# Designing a nanobody against the ATP synthase epsilon chain

The target is the epsilon chain of a Planctomycetota ATP synthase, a small subunit of the enzyme's rotor. The site lies mostly on beta strands, with a few neighboring loop residues.

Target sequence: MAESKNTFKCTIISPSGKLFDALAVNVNFIAHDGSVGVMAHHMPMLCELGIGIMEIQLPHSDIGESQKKYALIDGGFALIHSNMVNIIANDAVSGWDLKKEKFEILIDSNNKKIKELPESSGIRLRLIKKNTLLQKLLASS

Starting nanobody: QVQLVETGGGLVQPGGSLRLSCTASGFTDGEDITTWYRQAPGKQRELVAVIFKFYGMTNYTDSVRGRFTISRDNTKNMVYLQMNSLKPEDTAVYYCNVPNPDSWGQGTQVTVSS

The predicted pose of the binder on its target:
Amino acid sequence: MAESKNTFKCTIISPSGKLFDALAVNVNFIAHDGSVGVMAHHMPMLCELGIGIMEIQLPHSDIGESQKKYALIDGGFALIHSNMVNIIANDAVSGWDLKKEKFEILIDSNNKKIKELPESSGIRLRLIKKNTLLQKLLASS
Amino acid sequence: QVQLVETGGGLVQPGGSLRLSCTASGFTDGEDITTWYRQAPGKQRELVAVIFKFYGMTNYTDSVRGRFTISRDNTKNMVYLQMNSLKPEDTAVYYCNVPNPDSWGQGTQVTVSS
Repeated sequence: MAESKNTFKCTIISPSGKLFDALAVNVNFIAHDGSVGVMAHHMPMLCELGIGIMEIQLPHSDIGESQKKYALIDGGFALIHSNMVNIIANDAVSGWDLKKEKFEILIDSNNKKIKELPESSGIRLRLIKKNTLLQKLLASS
Repeated sequence: QVQLVETGGGLVQPGGSLRLSCTASGFTDGEDITTWYRQAPGKQRELVAVIFKFYGMTNYTDSVRGRFTISRDNTKNMVYLQMNSLKPEDTAVYYCNVPNPDSWGQGTQVTVSS
């Protein structure tokens, strides 16, 4: 409970369950129209999410180092209120507890869908971007 | 700890309406966010609608926007999903969820078929 003045509760929930529920000192996520950074005691806000990598900065550990965690967020919304950030995602992939094989399965599944879609499809373009972000997320783990 | 129960599912014809209810017990007045999800046969569970206790904030996935309305009754600690103009593609098990603590109901089946 040290430094509760500088922390807020952050949650990430998706259809597959809760991916994250812990204190943070800073988060950055991709809203529909740009990047959003949130620190403790931010004013109330509701924004629509785009697709991108969310960065979560954890409070300092007992050894004095802070840690960062990353997750891919693909749509949904972010609600900031009462010193909390709640991410309600259409899809989310953690960067901290999945193995390389799981990322490859996700990427391959998206590639199969990409092959079935017209080249000009917005859904196809989003899946291509999602795979690029999945590769970046894997590299950061 | 929070226990959630969904009710109000059933069989309805296309164009019809249903009202789902999510009742929470064991943790009163603390549920700021309630979300409805659905899972159709052979598909992954997907977001449908969300309501935030304060500021009248709601949001919906595009496939239901304009047809579904999420609302809450703070005095009864209940959240509703009014589903109008139902389509066969709305057939699914509908679940409510609260994130803190992360709790899910058992689901209620909605079937839209002629």

Every structure and binding verdict here is computed, not measured. Residues are numbered sequentially along each chain, not by an antibody scheme. Each variant is compared with the baseline, the best design so far. The first baseline is the starting nanobody, which has no reliable modelled pose.

1. Q: F52R+M57W changes two CDR2 residues whose contacts are still unknown. Is this variant predicted to bind more tightly or more loosely? A: More loosely. It also lacks a reliable pose, so there are no contacts to explain the decline.

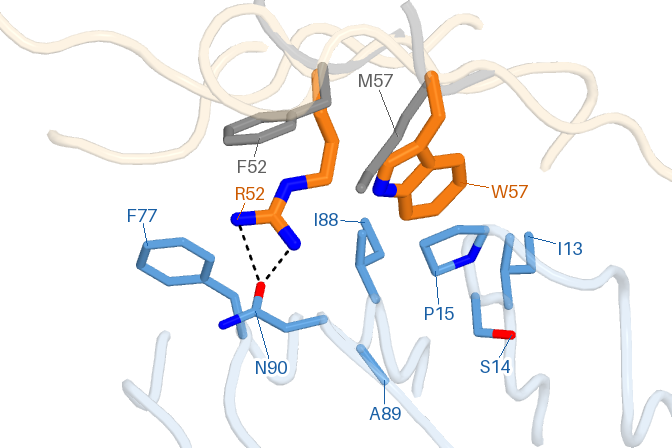
F52R+M57W near target Ile13, Pro15, Phe77 and Ile88, with the old binder laid onto the new pose, old side chains gray, new ones orange and target residues blue. Here and below, any dashes link polar atoms that lie close in one sampled model; the text counts only contacts that most of the models share.

2. Q: V50K replaces a CDR2 valine with no established partners. Is it likely to make the binder stickier? A: No, likely less sticky. The pose stays uncertain, so we cannot tell what the charged lysine meets.

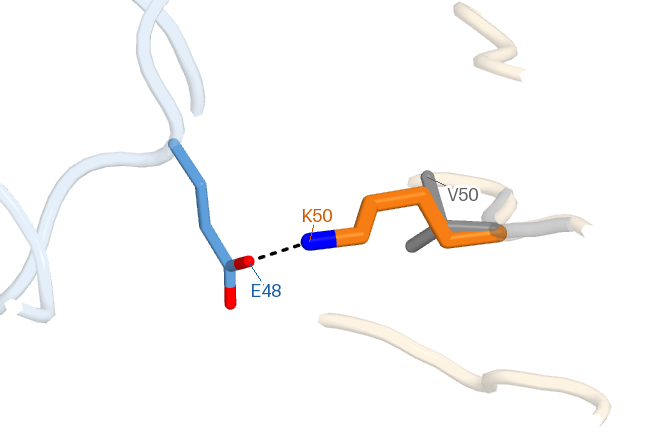
V50K near target Glu48, with the old binder laid onto the new pose.

3. Q: T58I+P99L alters CDR2 and CDR3, again with no known contacts. Does it make the modelled binder less effective? A: No, more effective, and it becomes the baseline. A credible pose emerges, with Leu99 against target Ile13 and Ile88 and Ile58 grazing target Leu46. Leucine plausibly suits that greasy pair of isoleucines, but either replacement could be responsible.

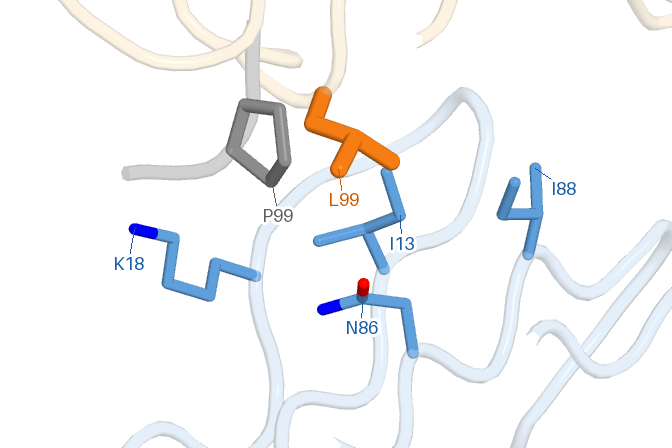
P99L with target Ile13, Lys18, Asn86 and Ile88.

4. Q: In CDR1, Ile33 rests on target Leu79, while Met57 lies along target Pro44, Met45 and Leu46. With I33L+M57Y, does predicted binding drop? A: Yes, sharply. The pose is no longer dependable. A rigid ring may fit poorly where flexible methionine lay, though the change at 33 could matter too.

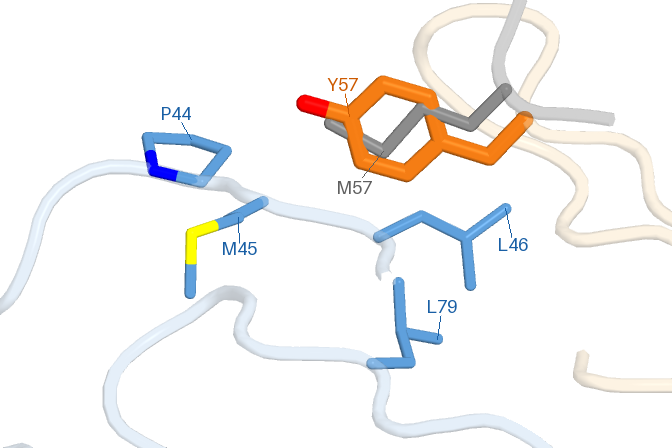
M57Y with target Pro44, Met45, Leu46 and Leu79.

5. Q: I33L+M57L changes the same residues, which cover target Leu79 and the stretch from Pro44 to Leu46. Does the model favor this variant or the baseline? A: The baseline. The loss is smaller than with tyrosine, but the pose is again uncertain. Both replacements keep hydrophobic character, which suggests that shape matters in at least one spot.

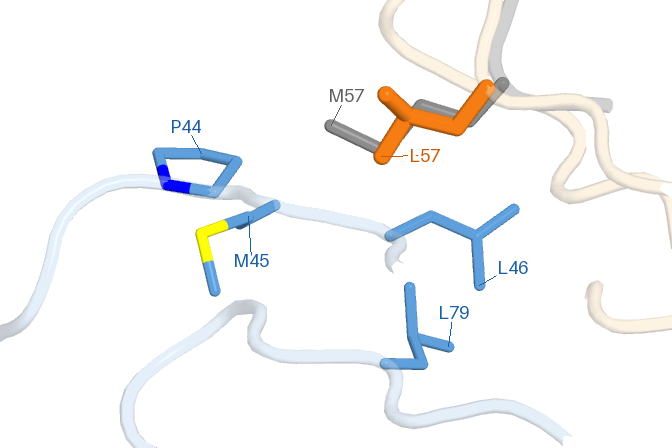
M57L with target Pro44, Met45, Leu46 and Leu79.

6. Q: Tyr55 in CDR2 leans on target Pro44. Would Y55L count as affinity-maturing? A: No, predicted affinity stays about flat, and the baseline stands. Leucine reaches Pro44 too, so this contact apparently needs neither the ring nor its hydroxyl.

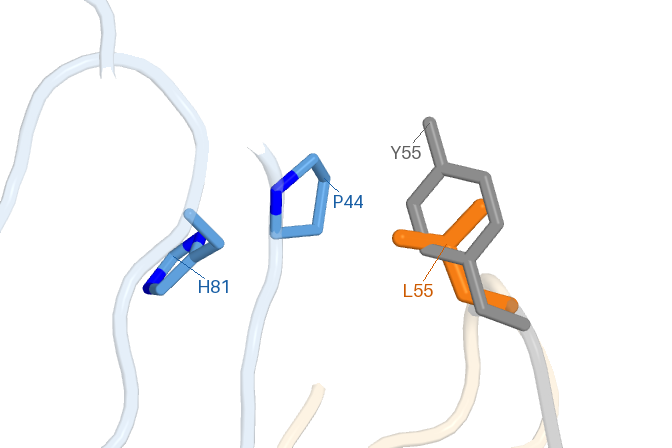
Y55L with target Pro44 and His81.

7. Q: Phe54 in CDR2 has no consistent contact with the target. Is F54P a tighter or a looser binder in the model? A: Much tighter, and it is carried forward. Proline makes no lasting contact either, so contacts do not explain the gain. Its restricted backbone may hold the loop in a shape that presents its neighbors well.

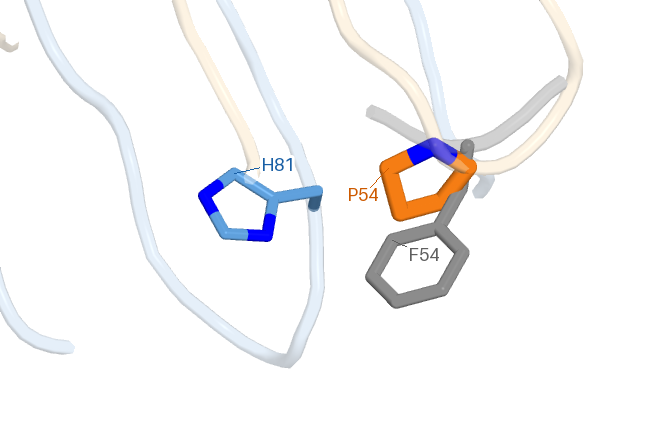
F54P near target His81.

8. Q: Met57 spans target Pro44 to Leu46, and Pro101 in CDR3 sits on target Ile13 and Gly17. Is M57L+P101S likely to be stickier? A: No, likely far less sticky. Leu57 keeps Met45 and Leu46 but misses Pro44, and Ser101 has no steady partner. This variant alone cannot tell us which loss matters.

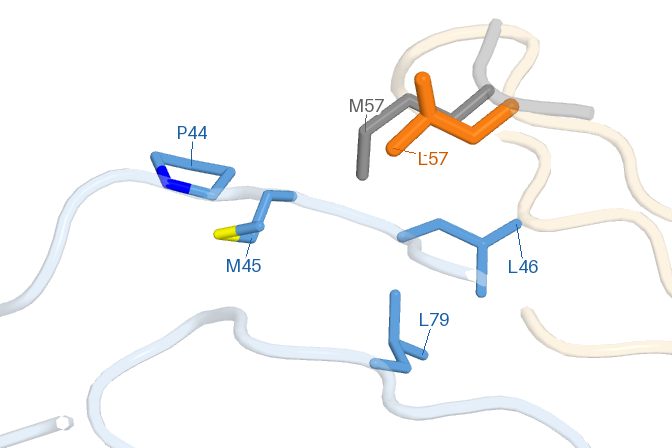
M57L with target Pro44, Met45, Leu46 and Leu79.

9. Q: In CDR1, Ile33 touches target Leu79, and Thr35 only brushes target Ile88. Is I33V+T35L expected to make the binder less effective? A: No, more effective, and both replacements join the baseline. Val33 still meets Leu79, while Leu35 now nestles against Ile88. Trading a small polar side chain for a longer nonpolar one probably improves packing, although its effect is not isolated.

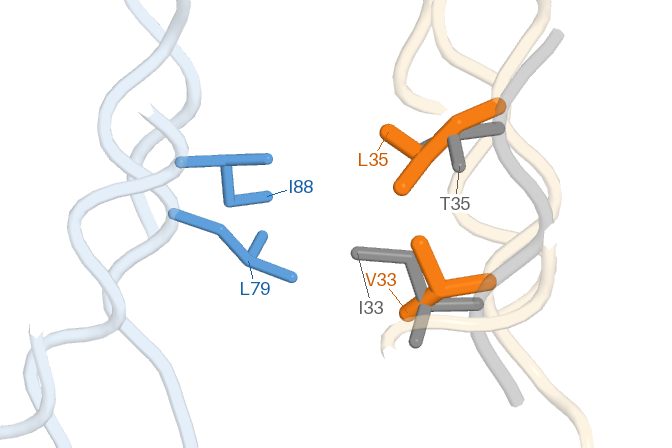
I33V+T35L with target Leu79 and Ile88.

10. Q: Pro101 still contacts target Ile13 and Gly17. With P101S alone, does computed binding drop? A: No, it holds roughly steady, and the baseline keeps proline. Serine gives up both contacts, so they seem dispensable. That points to M57L as the main cost in variant 8, though the baseline has since changed.

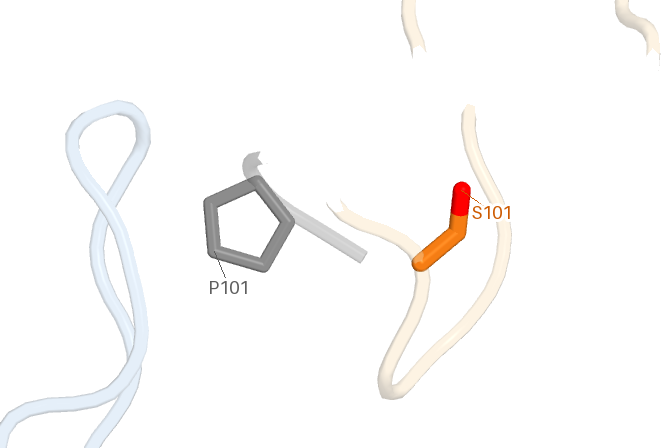
P101S with the old binder laid onto the new pose and no target residue close enough to draw.

11. Q: Val50 sits against target Leu46 and Phe77. Does the model have V50D binding more tightly or more loosely? A: Far more loosely, with no trustworthy pose. Burying a charge against two hydrophobic residues costs it its water and offers no partner, which may also account for the earlier lysine result.

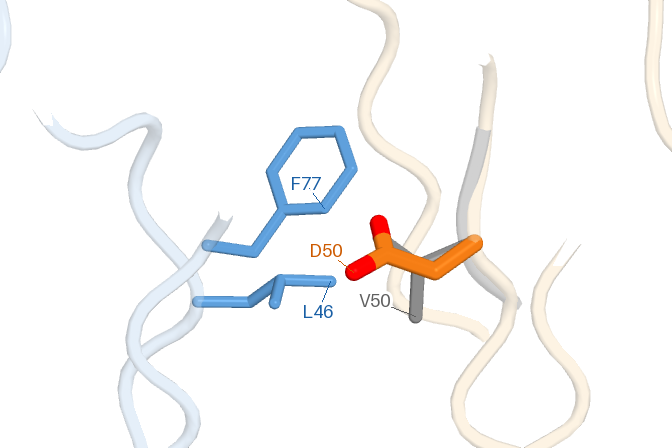
V50D laid onto the baseline's pose, with target Leu46 and Phe77.

12. Q: Asn59 in CDR2 touches target Leu46 and Phe77 and hydrogen-bonds to the Leu46 backbone. Would N59I mature predicted affinity? A: No, it erodes it badly. Isoleucine keeps both neighbors and adds target Cys47 and Glu48, but cannot form the hydrogen bond. Extra packing seems a poor trade for leaving a backbone group unsatisfied.

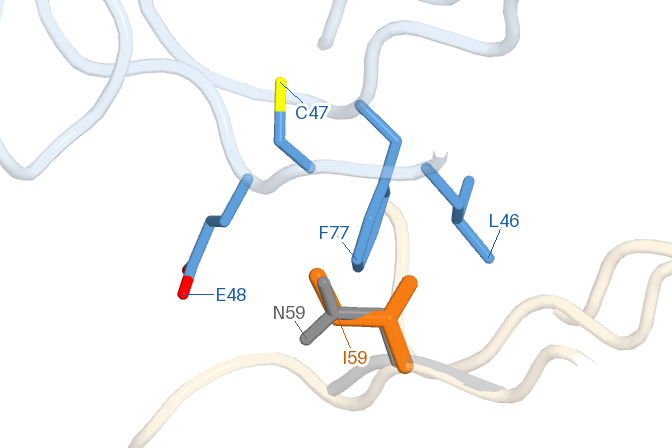
N59I with target Leu46, Cys47, Glu48 and Phe77.

13. Q: Phe52 lies against target Leu79 and His81, and Tyr55 against target Pro44. Is F52Y+Y55W predicted to be tighter or looser? A: Much looser. Those contacts all survive, and Tyr52 even adds a hydrogen bond to His81, so they offer no clear explanation. Either the added hydroxyl or the bulky tryptophan may strain the fit.

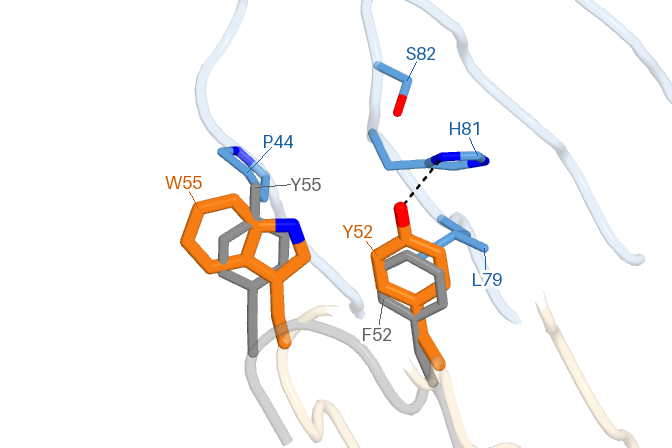
F52Y+Y55W with target Pro44, Leu79, His81 and Ser82.

14. Q: F52H changes only the ring that meets target Leu79 and His81. Is it likely to be stickier? A: No, likely much less sticky. Histidine keeps both partners, and the binder's Tyr55 now touches His81 as well. A smaller, more polar ring is probably a poorer cover for Leu79.

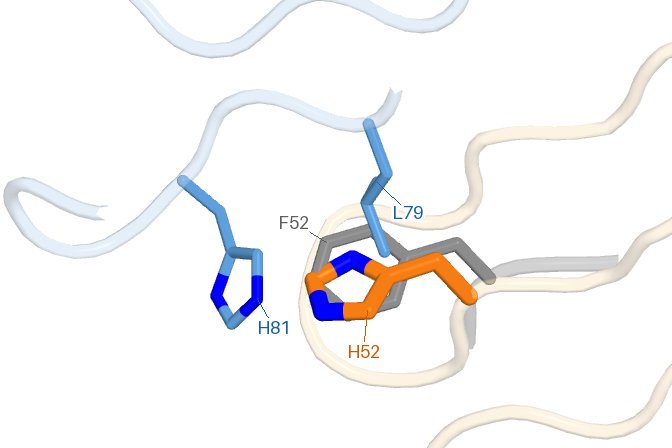
F52H with target Leu79 and His81.

15. Q: Phe52 covers target Leu79 and His81, while Ile58 skims target Leu46. Does F52M+I58F make the modelled binder less effective? A: Yes, less effective. Met52 keeps both partners and adds Leu46, which Phe58 still only skims. Elsewhere, binder Tyr37 and Arg45 leave target Pro15, and Leu99 trades target Ile13 for Asn86. The binder seems to shift, and either replacement could be the cause.

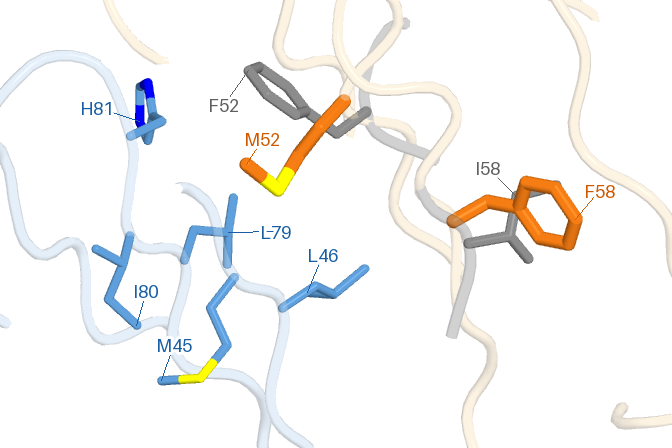
F52M+I58F with target Met45, Leu46, Leu79 and His81.

16. Q: V50L replaces the valine against target Leu46 and Phe77. Does predicted binding drop? A: Yes, though less than with aspartate. Leucine touches the same pair, so hydrophobicity alone appears insufficient. The space may be sized for compact valine.

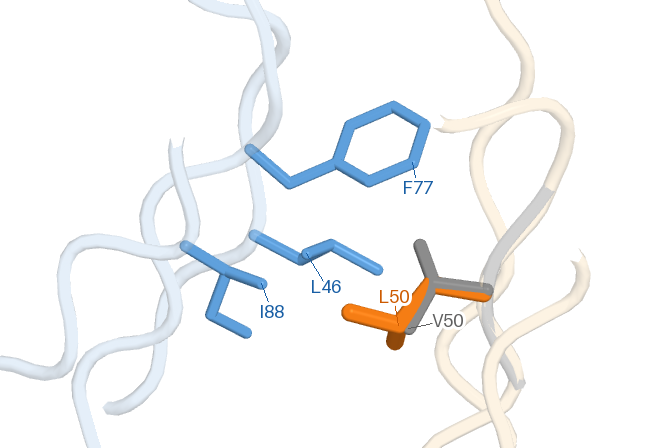
V50L with target Leu46, Phe77 and Ile88.

17. Q: F52E removes the ring from target Leu79 and His81. Does the model expect tighter or looser binding? A: Looser. Glutamate keeps only Leu79, while binder Tyr55 picks up His81. The site seems to prefer a nonpolar ring, though the contacts do not explain why glutamate costs less than histidine.

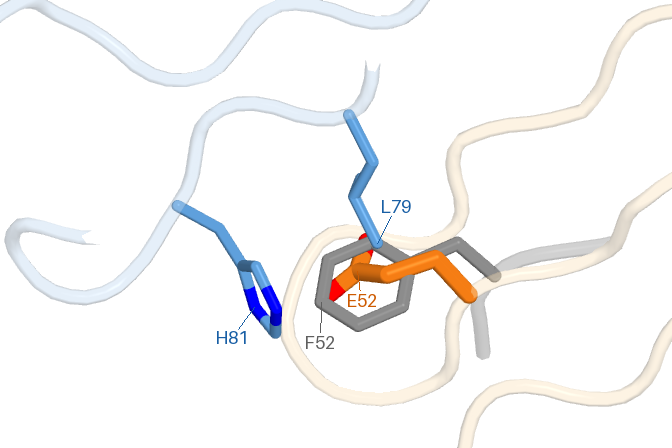
F52E with target Leu79 and His81.

The best design is variant 9, which carries I33V+T35L+F54P+T58I+P99L. It is predicted to bind far better than the start, with a confidently modelled interface.

Final sequence: QVQLVETGGGLVQPGGSLRLSCTASGFTDGEDVTLWYRQAPGKQRELVAVIFKPYGMINYTDSVRGRFTISRDNTKNMVYLQMNSLKPEDTAVYYCNVLNPDSWGQGTQVTVSS

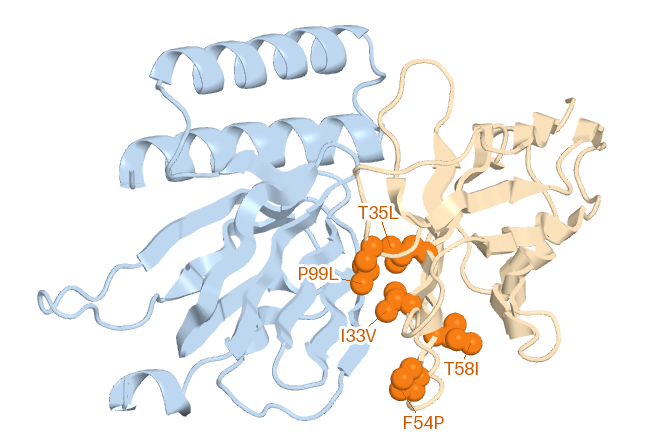
The final complex, with the target pale blue, the binder pale orange and side chains that differ from the start as orange spheres.

For this target, the predictions favor well-fitted nonpolar side chains over its hydrophobic strands. In CDR2, that means compact Val50 on target Leu46 and Phe77, aromatic Phe52 on target Leu79 and His81, and flexible Met57 along target Pro44 to Leu46. Asn59 supplies a hydrogen bond to the target backbone, and Pro54 helps without a steady contact. Val33 on target Leu79, and Leu35 and Leu99 around target Ile88, extend the packing, though each arrived in a pair. Positions 55 and 101 tolerate leucine and serine, respectively.

The framework also takes part, although no variant tests it. Binder Tyr37, Arg45 and Trp104 meet target Pro15, and binder Leu47 rests on target Gly76, Phe77 and Ile88 with a backbone hydrogen bond to Asn90. Binder Arg65 forms a salt bridge with target Glu48, while binder Asp62 hydrogen-bonds to target His32 but sits near the like charge of Glu48.

The predictions argue against charge or extra bulk at 50, polar replacements at 52, swapping out Met57, and giving up the hydrogen bond at 59 for more contacts.